Reshaping a nanobody's binding loops against a Clostridium protein

The target is a putative Se/S carrier protein-like domain-containing protein from Clostridium.

Target sequence: MATEEYDYIMTFTSHNRALYMYQRLTGRNIKVKLVTAPNKINISCTQAVKFKEIDIEIIQTELKRNNIYPTATFKIIKDGKNETYELVN

Starting nanobody, numbered sequentially along the chain: EVQLVESGGGLVQPGGSLRLSCAASGFTFHIYAMSWVRQAPGKGLEWVATISNRGSITDYVDSVKGRFTISRDNAKKSLYLQMNSLRAEDTAVYYCARNLLLTPPIAYRGQGTLVTVSS

Folding the sequences together gives this model.
Amino acid sequence: MATEEYDYIMTFTSHNRALYMYQRLTGRNIKVKLVTAPNKINISCTQAVKFKEIDIEIIQTELKRNNIYPTATFKIIKDGKNETYELVN
Amino acid sequence: EVQLVESGGGLVQPGGSLRLSCAASGFTFHIYAMSWVRQAPGKGLEWVATISNRGSITDYVDSVKGRFTISRDNAKKSLYLQMNSLRAEDTAVYYCARNLLLTPPIAYRGQGTLVTVSS
């Protein structure tokens, strides 16, 4: 894969919340990725944000500042060509 | 299995101090924000304090600001609450709780430790 930089993915109830947090984090020069939530972890097609472990504290701070709570957070586990997800709330 | 074990509660006079501890196991402690919550007799759960995963950010309910200090030791996988200037209204069962991204309850909390502040 082109990059294996992201360690976690957090999901949101709506596209607007995922996009908002993506914009807040990128505006702080935090490397994050906005993605469609993988089918393995979401029944409905919603947006999610991938992030690195090193950025967890900054992300915690920004979520609290904006009073936004993800629906779930998963650790990304690479297994050859596949990604699997471990719930870590 | 996620385990959180609180200790350090007891009977103390008003104005006294206690230090609560929480031993964590079964998860990667250093990536989680941690909280103390409490439940007074006949009341619902009340959030008390939160500390970020690396300890750089803390927050407290107004009623305990200046009296309680939350801290953590990631090497020992332990969370602490130093409680000073205790008052009767601080009487409660205190629970240690885990939050990766600051979700307010309590999906994962321990059995609690009882703090009684009484003459």

All structures and binding outcomes here are computed predictions, and none has been measured.

Trial 1. Y32H, D59K and L100T go into the starting design, our initial running best. Binder Tyr32 touches target Val88 and Asn89, Asp59 forms a salt bridge with target Lys64, and Leu100 meets target Gln60, Thr73 and Asn89. The variant is predicted to bind worse and has no reliable bound structure. Repulsion between the new lysine and target Lys64 may contribute.

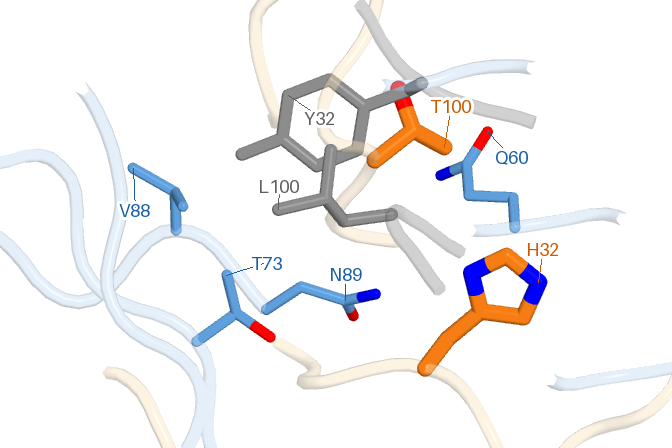
L100T and Y32H with target Gln60, Thr73, Val88 and Asn89, showing old side chains in gray, new ones in orange and target residues in blue. The close-ups each come from a single predicted structure, whose polar contacts are dashed; the text counts only contacts that most of the models share.

Trial 2. N53T and L100Q replace two binder residues whose backbones hydrogen-bond to target Gln60. The binder's modelled hold is weaker than the running best's. Backbone bonds can survive a side-chain swap, so altered loop shape is a possible cause, but the structure is too uncertain to tell.

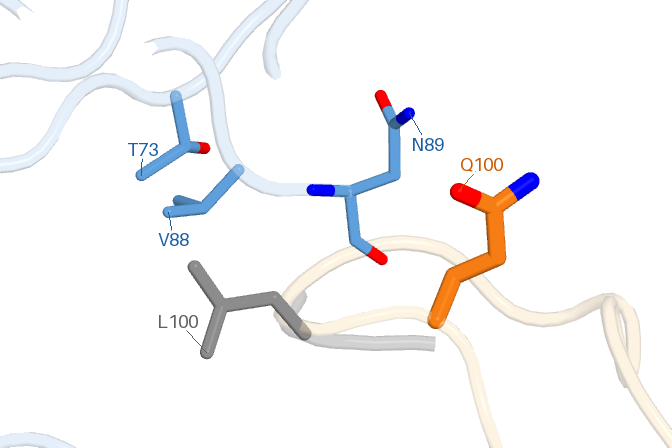
L100Q with target Thr73, Val88 and Asn89.

Trial 3. R98E and L100N change the CDR3 loop, where Arg98 grazes target Val88 and Asn89 and Leu100 rests against target Thr73. With these swaps, predicted binding appears greatly diminished. The new contacts are unclear, though reversing a charge at the loop's base might unsettle it.

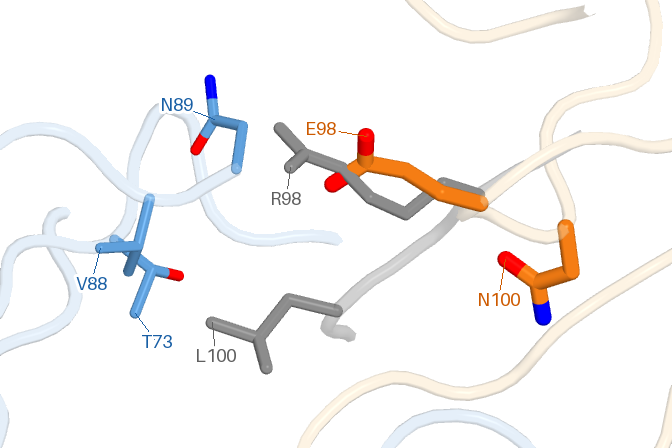
L100N and R98E, overlaid on the earlier pose, with target Thr73, Val88 and Asn89.

Trial 4. A33N, N53S and P104G span all three binding loops. Binder Ala33 and Asn53 sit by target Gln60, while Pro104 leans on target Tyr69. Predicted engagement wanes sharply, and no dependable placement emerges. Trading rigid proline for flexible glycine may loosen CDR3.

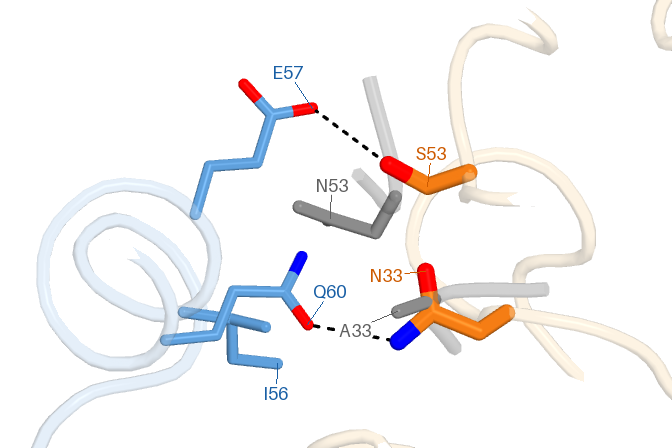
N53S and A33N with target Ile56, Glu57 and Gln60.

Trial 5. S52H, R98A and T103M replace a serine that hydrogen-bonds to target Glu57 and two residues that only skim the target. Against the running best, the computed outcome is strongly negative for binding. The complex is poorly defined, but histidine may be too bulky for the serine's place.

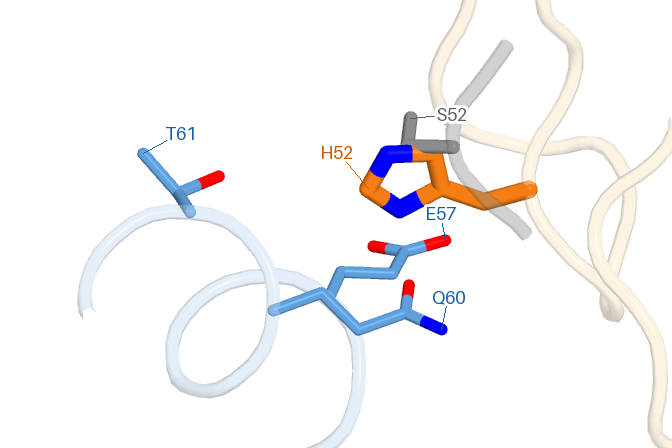
S52H with target Glu57, Gln60 and Thr61.

Trial 6. Y32E, N53Y and S56N change residues that hydrogen-bond to target Val88, Gln60 and Glu57, respectively. This variant is expected to bind far worse. Without a trustworthy structure, the loss cannot be traced to any one contact.

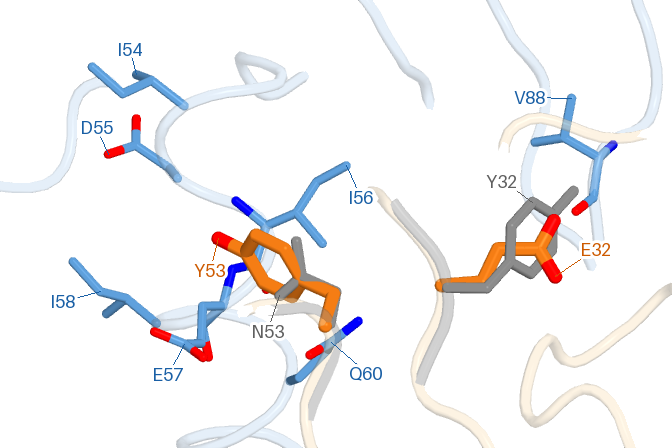
N53Y and Y32E, overlaid on the earlier pose, with target Ile54 through Ile58, Gln60 and Val88.

Trial 7. Y32N, S56G and R98K come next. Binder Tyr32 and Arg98 lie by target Val88 and Asn89, and Ser56 hydrogen-bonds to target Glu57 through both backbone and side chain. The predicted hold is much weaker, with no settled binding position. Losing the serine hydroxyl could be part of the cost.

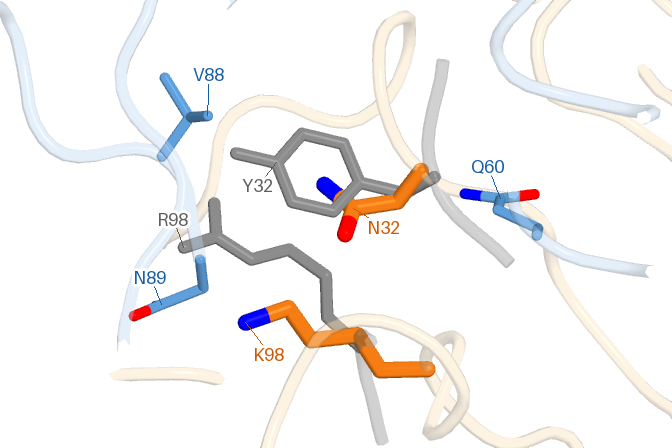
Y32N and R98K with target Gln60, Val88 and Asn89.

Trial 8. S52E, L101K and L102R add charges. Binder Ser52 bonds to target Glu57, Leu101 nestles among target Met10, Phe51, Leu63, Pro70 and Thr73, and Leu102 meets target Gln60 and Lys64. With these swaps, modelled binding appears diminished. The geometry is uncertain, but a greasy patch probably suits lysine poorly, and glutamate may repel target Glu57.

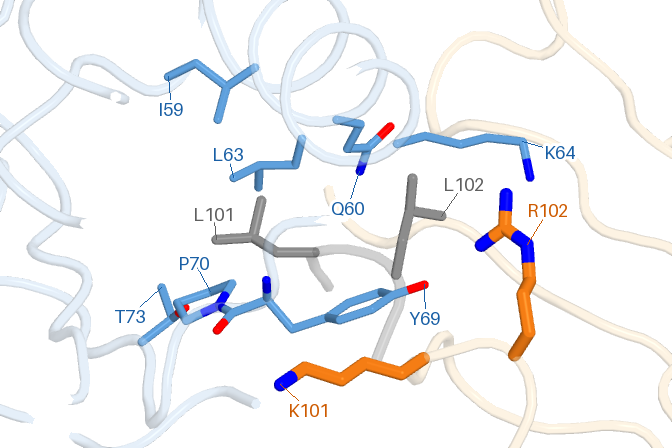
L101K and L102R, overlaid on the earlier pose, with target Gln60, Leu63, Lys64, Pro70 and Thr73.

Trial 9. Y32F, L100K and T103S remove the tyrosine hydroxyl bonded to target Val88's backbone, replace the leucine against target Thr73, and trim a threonine near target Tyr69 and Pro70. Predicted engagement intensifies greatly, and all three swaps enter the running best. Binder Phe32 still touches target Val88, while Lys100 and Ser103 in CDR3 make only glancing contact. Several interactions vanish, including position 100's backbone hydrogen bonds, but binder Leu101 gains target Val88 and binder Leu102 gains target Phe51 and Ile59. The benefit may come from CDR3 resettling to bury these leucines better.

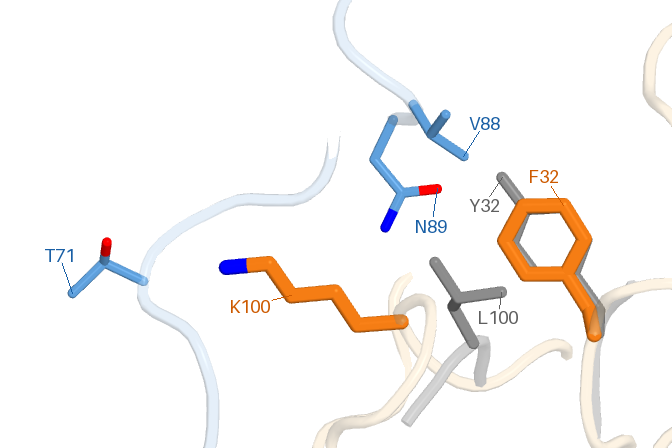
L100K and Y32F with target Thr71, Val88 and Asn89.

Trial 10. I57Y, K100G and L102M go into this new running best. Binder Ile57 lies against target Glu57, Lys100 brushes target Thr71 and Asn89, and Leu102 sits among target Phe51, Ile59, Gln60, Leu63 and Pro70. The computed effect on binding is strongly negative. Methionine keeps the leucine's partners and adds target Thr73, while the tyrosine and glycine hardly reach the target. Lost packing at binder position 57 or a floppier CDR3 could be responsible.

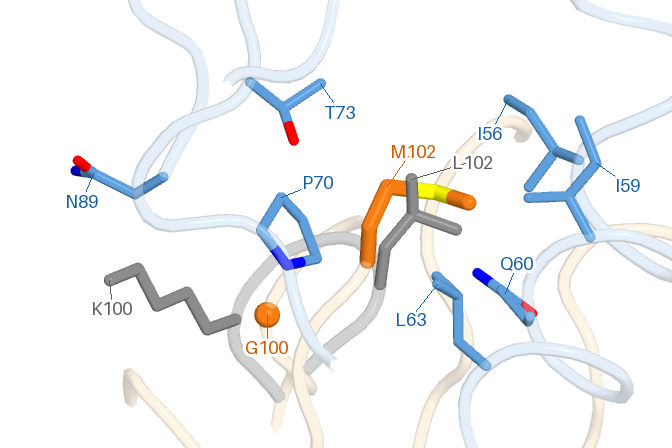
L102M and K100G with target Ile59, Gln60, Leu63, Pro70, Thr73 and Asn89.

Trial 11. I31Y and S103V enlarge an isoleucine seated against target Tyr8, Glu53 and Ile56 and a serine near target Tyr69 and Pro70. The variant is predicted to bind far worse. It cannot be placed reliably, though tyrosine may crowd the isoleucine's niche.

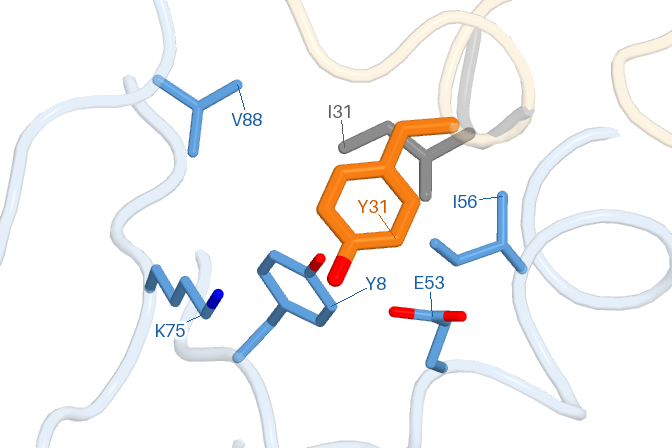
I31Y, overlaid on the earlier pose, with target Tyr8, Glu53 and Ile56.

Trial 12. G55S and S103N alter light contacts, the first with target Glu57 and the second with target Tyr69 and Pro70. The binder's computed hold is much weaker. The asparagine gains a hydrogen bond to target Pro70's backbone, but binder Arg54 and Leu102 lose packing against target Glu57 and Gln60, respectively. Perhaps CDR2 needs a backbone turn that glycine makes most easily.

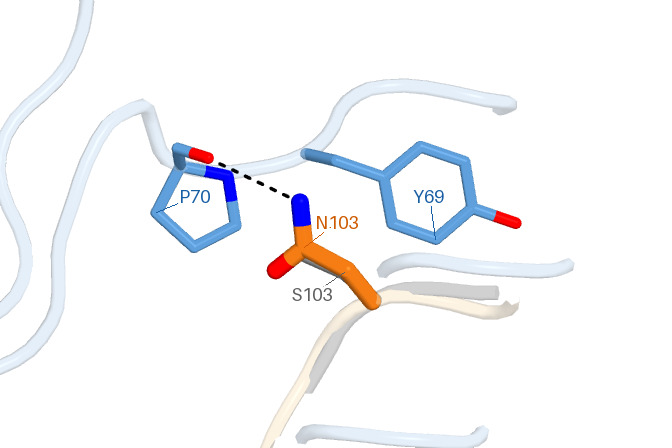
S103N with target Tyr69 and Pro70.

Trial 13. R54N, P104E and A107S replace an arginine hydrogen-bonded to target Ile54 and Glu57, the proline on target Tyr69, and an alanine near target Asn89. With these swaps, predicted binding appears greatly diminished. The glutamate hydrogen-bonds to target Tyr69, but the arginine's bonds disappear, as does binder Ser56's backbone bond to target Glu57. Binder Asp59 also loses its salt bridge, so a looser CDR2 is a likely cause.

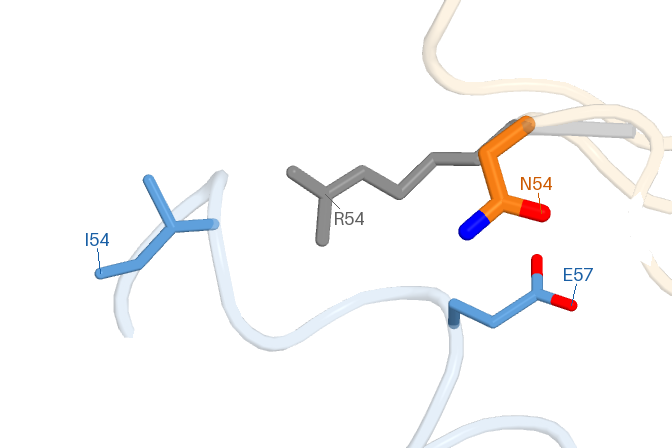
R54N with target Ile54 and Glu57.

Trial 14. S52K and G55R put long, positive side chains where serine bonds to target Glu57 and glycine grazes it. Modelled engagement wanes steeply. Neither newcomer forms a salt bridge with that glutamate, and binder Ser56 loses its backbone bond to it. Close fit seems to matter more here than opposite charge.

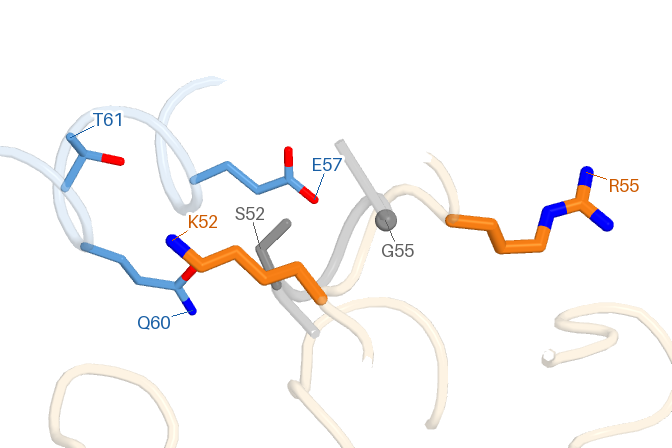
S52K and G55R with target Glu57, Gln60 and Thr61.

Trial 15. R54K, K100S and L102Y change the arginine bonded to target Ile54 and Glu57, the lysine near target Thr71, and the leucine against target Phe51 and Ile59. Compared with the running best, the computed result is strongly negative for binding. No clear arrangement emerges, but tyrosine may be too large for the leucine's pocket.

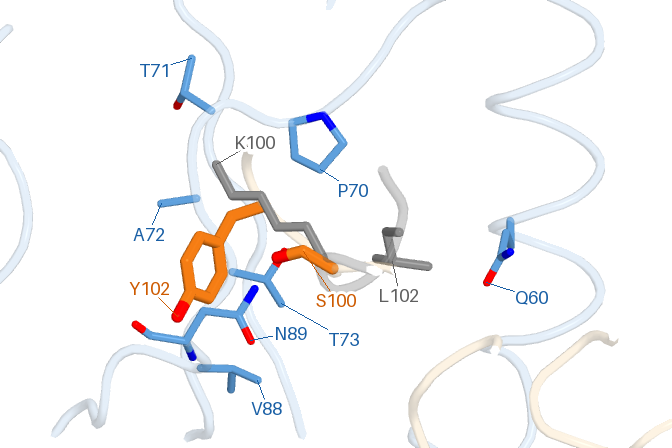
L102Y and K100S, overlaid on the earlier pose, with target Gln60, Pro70 through Thr73, Val88 and Asn89.

Trial 16. A33E and R54K replace the alanine that skims target Gln60 and, again, the arginine bonded to target Ile54 and Glu57. The variant is predicted to bind better, and both swaps join the running best. Binder Lys54 preserves the arginine's contacts. Binder Glu33 presses against target Gln60 and forms a salt bridge with target Lys64, which binder Asp59 gives up. That new pairing plausibly drives the gain, though neither swap is tested alone.

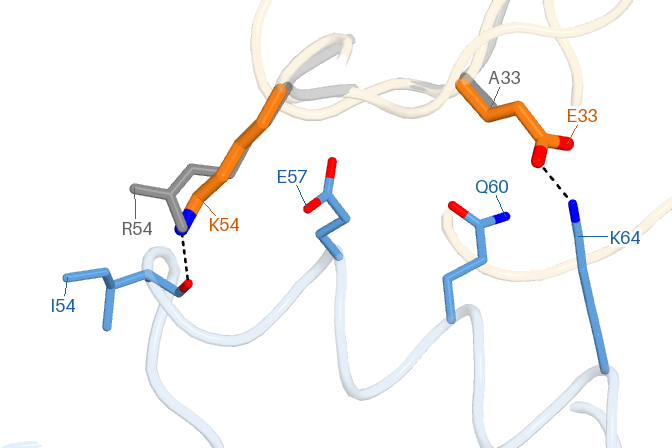
R54K and A33E with target Ile54, Glu57, Gln60 and Lys64.

Trial 17. T50N, I57F and L102I change a threonine near target Lys64, the isoleucine on target Glu57, and the leucine in the pocket around target Phe51. The expected hold is far weaker. The first two positions keep their partners, but binder Ile102 loses target Gln60 and Leu63 while gaining target Ile56. Branching closer to the backbone may suit this pocket less well.

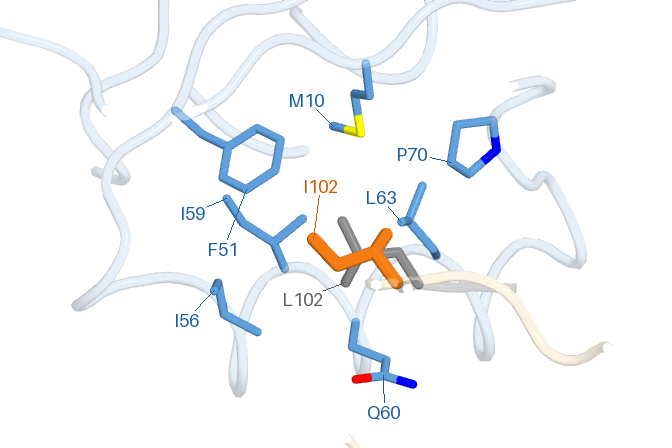
L102I with target Phe51, Ile56, Ile59, Gln60, Leu63 and Pro70.

Trial 18. S52D, N53T and L102Q replace two residues hydrogen-bonded to target Glu57, along with the same pocket leucine. With these swaps, computed binding appears greatly diminished. The contacts cannot be trusted, but an acid beside target Glu57 and a polar amide in a greasy pocket could both be costly.

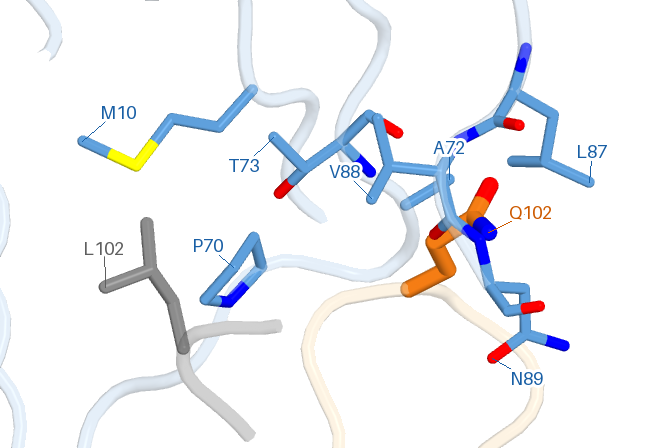
L102Q, overlaid on the earlier pose, with target Met10, Pro70, Thr73 and Val88.

Trial 19. R98F and L101F put rings where arginine brushes target Asn89 and leucine rests on target Tyr8, Thr73 and Val88. Predicted engagement wanes sharply. Binder Phe98 makes no lasting contact, and Phe101 keeps target Thr73 but trades target Tyr8 and Val88 for Gln60. Binder Leu102 also loses target Ile59, suggesting that the larger ring disturbs its neighbor.

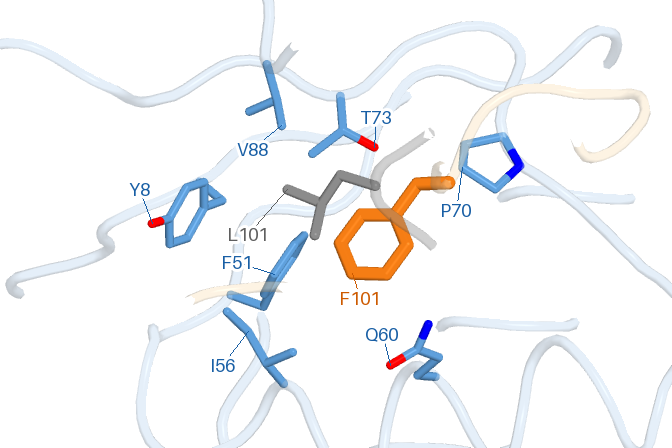
L101F with target Tyr8, Gln60, Thr73 and Val88.

The overall best is the design from trial 16, carrying Y32F, A33E, R54K, L100K and T103S. It has a confidently modelled interface and is predicted to bind far better than the start.

Final sequence: EVQLVESGGGLVQPGGSLRLSCAASGFTFHIFEMSWVRQAPGKGLEWVATISNKGSITDYVDSVKGRFTISRDNAKKSLYLQMNSLRAEDTAVYYCARNKLLSPPIAYRGQGTLVTVSS

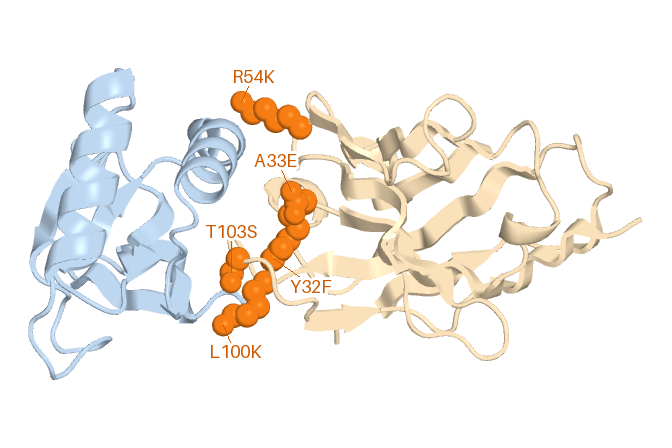
The final complex, with the target in pale blue, the binder in pale orange and side chains that differ from the start as orange spheres.

So what does this target want? The predictions favor leucines at binder positions 101 and 102, the first against target Tyr8, Thr73 and Val88, the second among target Phe51, Ile59, Gln60, Leu63 and Pro70. Nonpolar binder residues extend that surface: Ile31 against target Tyr8 and Ile56, Phe32 against target Val88, and Pro104 against target Tyr69. Binder Lys100 and Ser103 accompany the favored arrangement while touching little themselves.

On the polar side, the predictions favor small hydrogen-bonding residues around target Glu57, namely binder Ser52, Asn53 and Ser56. They also favor a long, basic side chain at binder position 54 to reach target Ile54's backbone, and glutamate at binder position 33 to pair with target Lys64.

They disfavor bulk or charge at binder position 52, substitutes for either leucine, even greasy ones, and replacing binder Arg98 despite its slight contact. Because the swaps always come in groups, each of these single-position preferences remains an inference.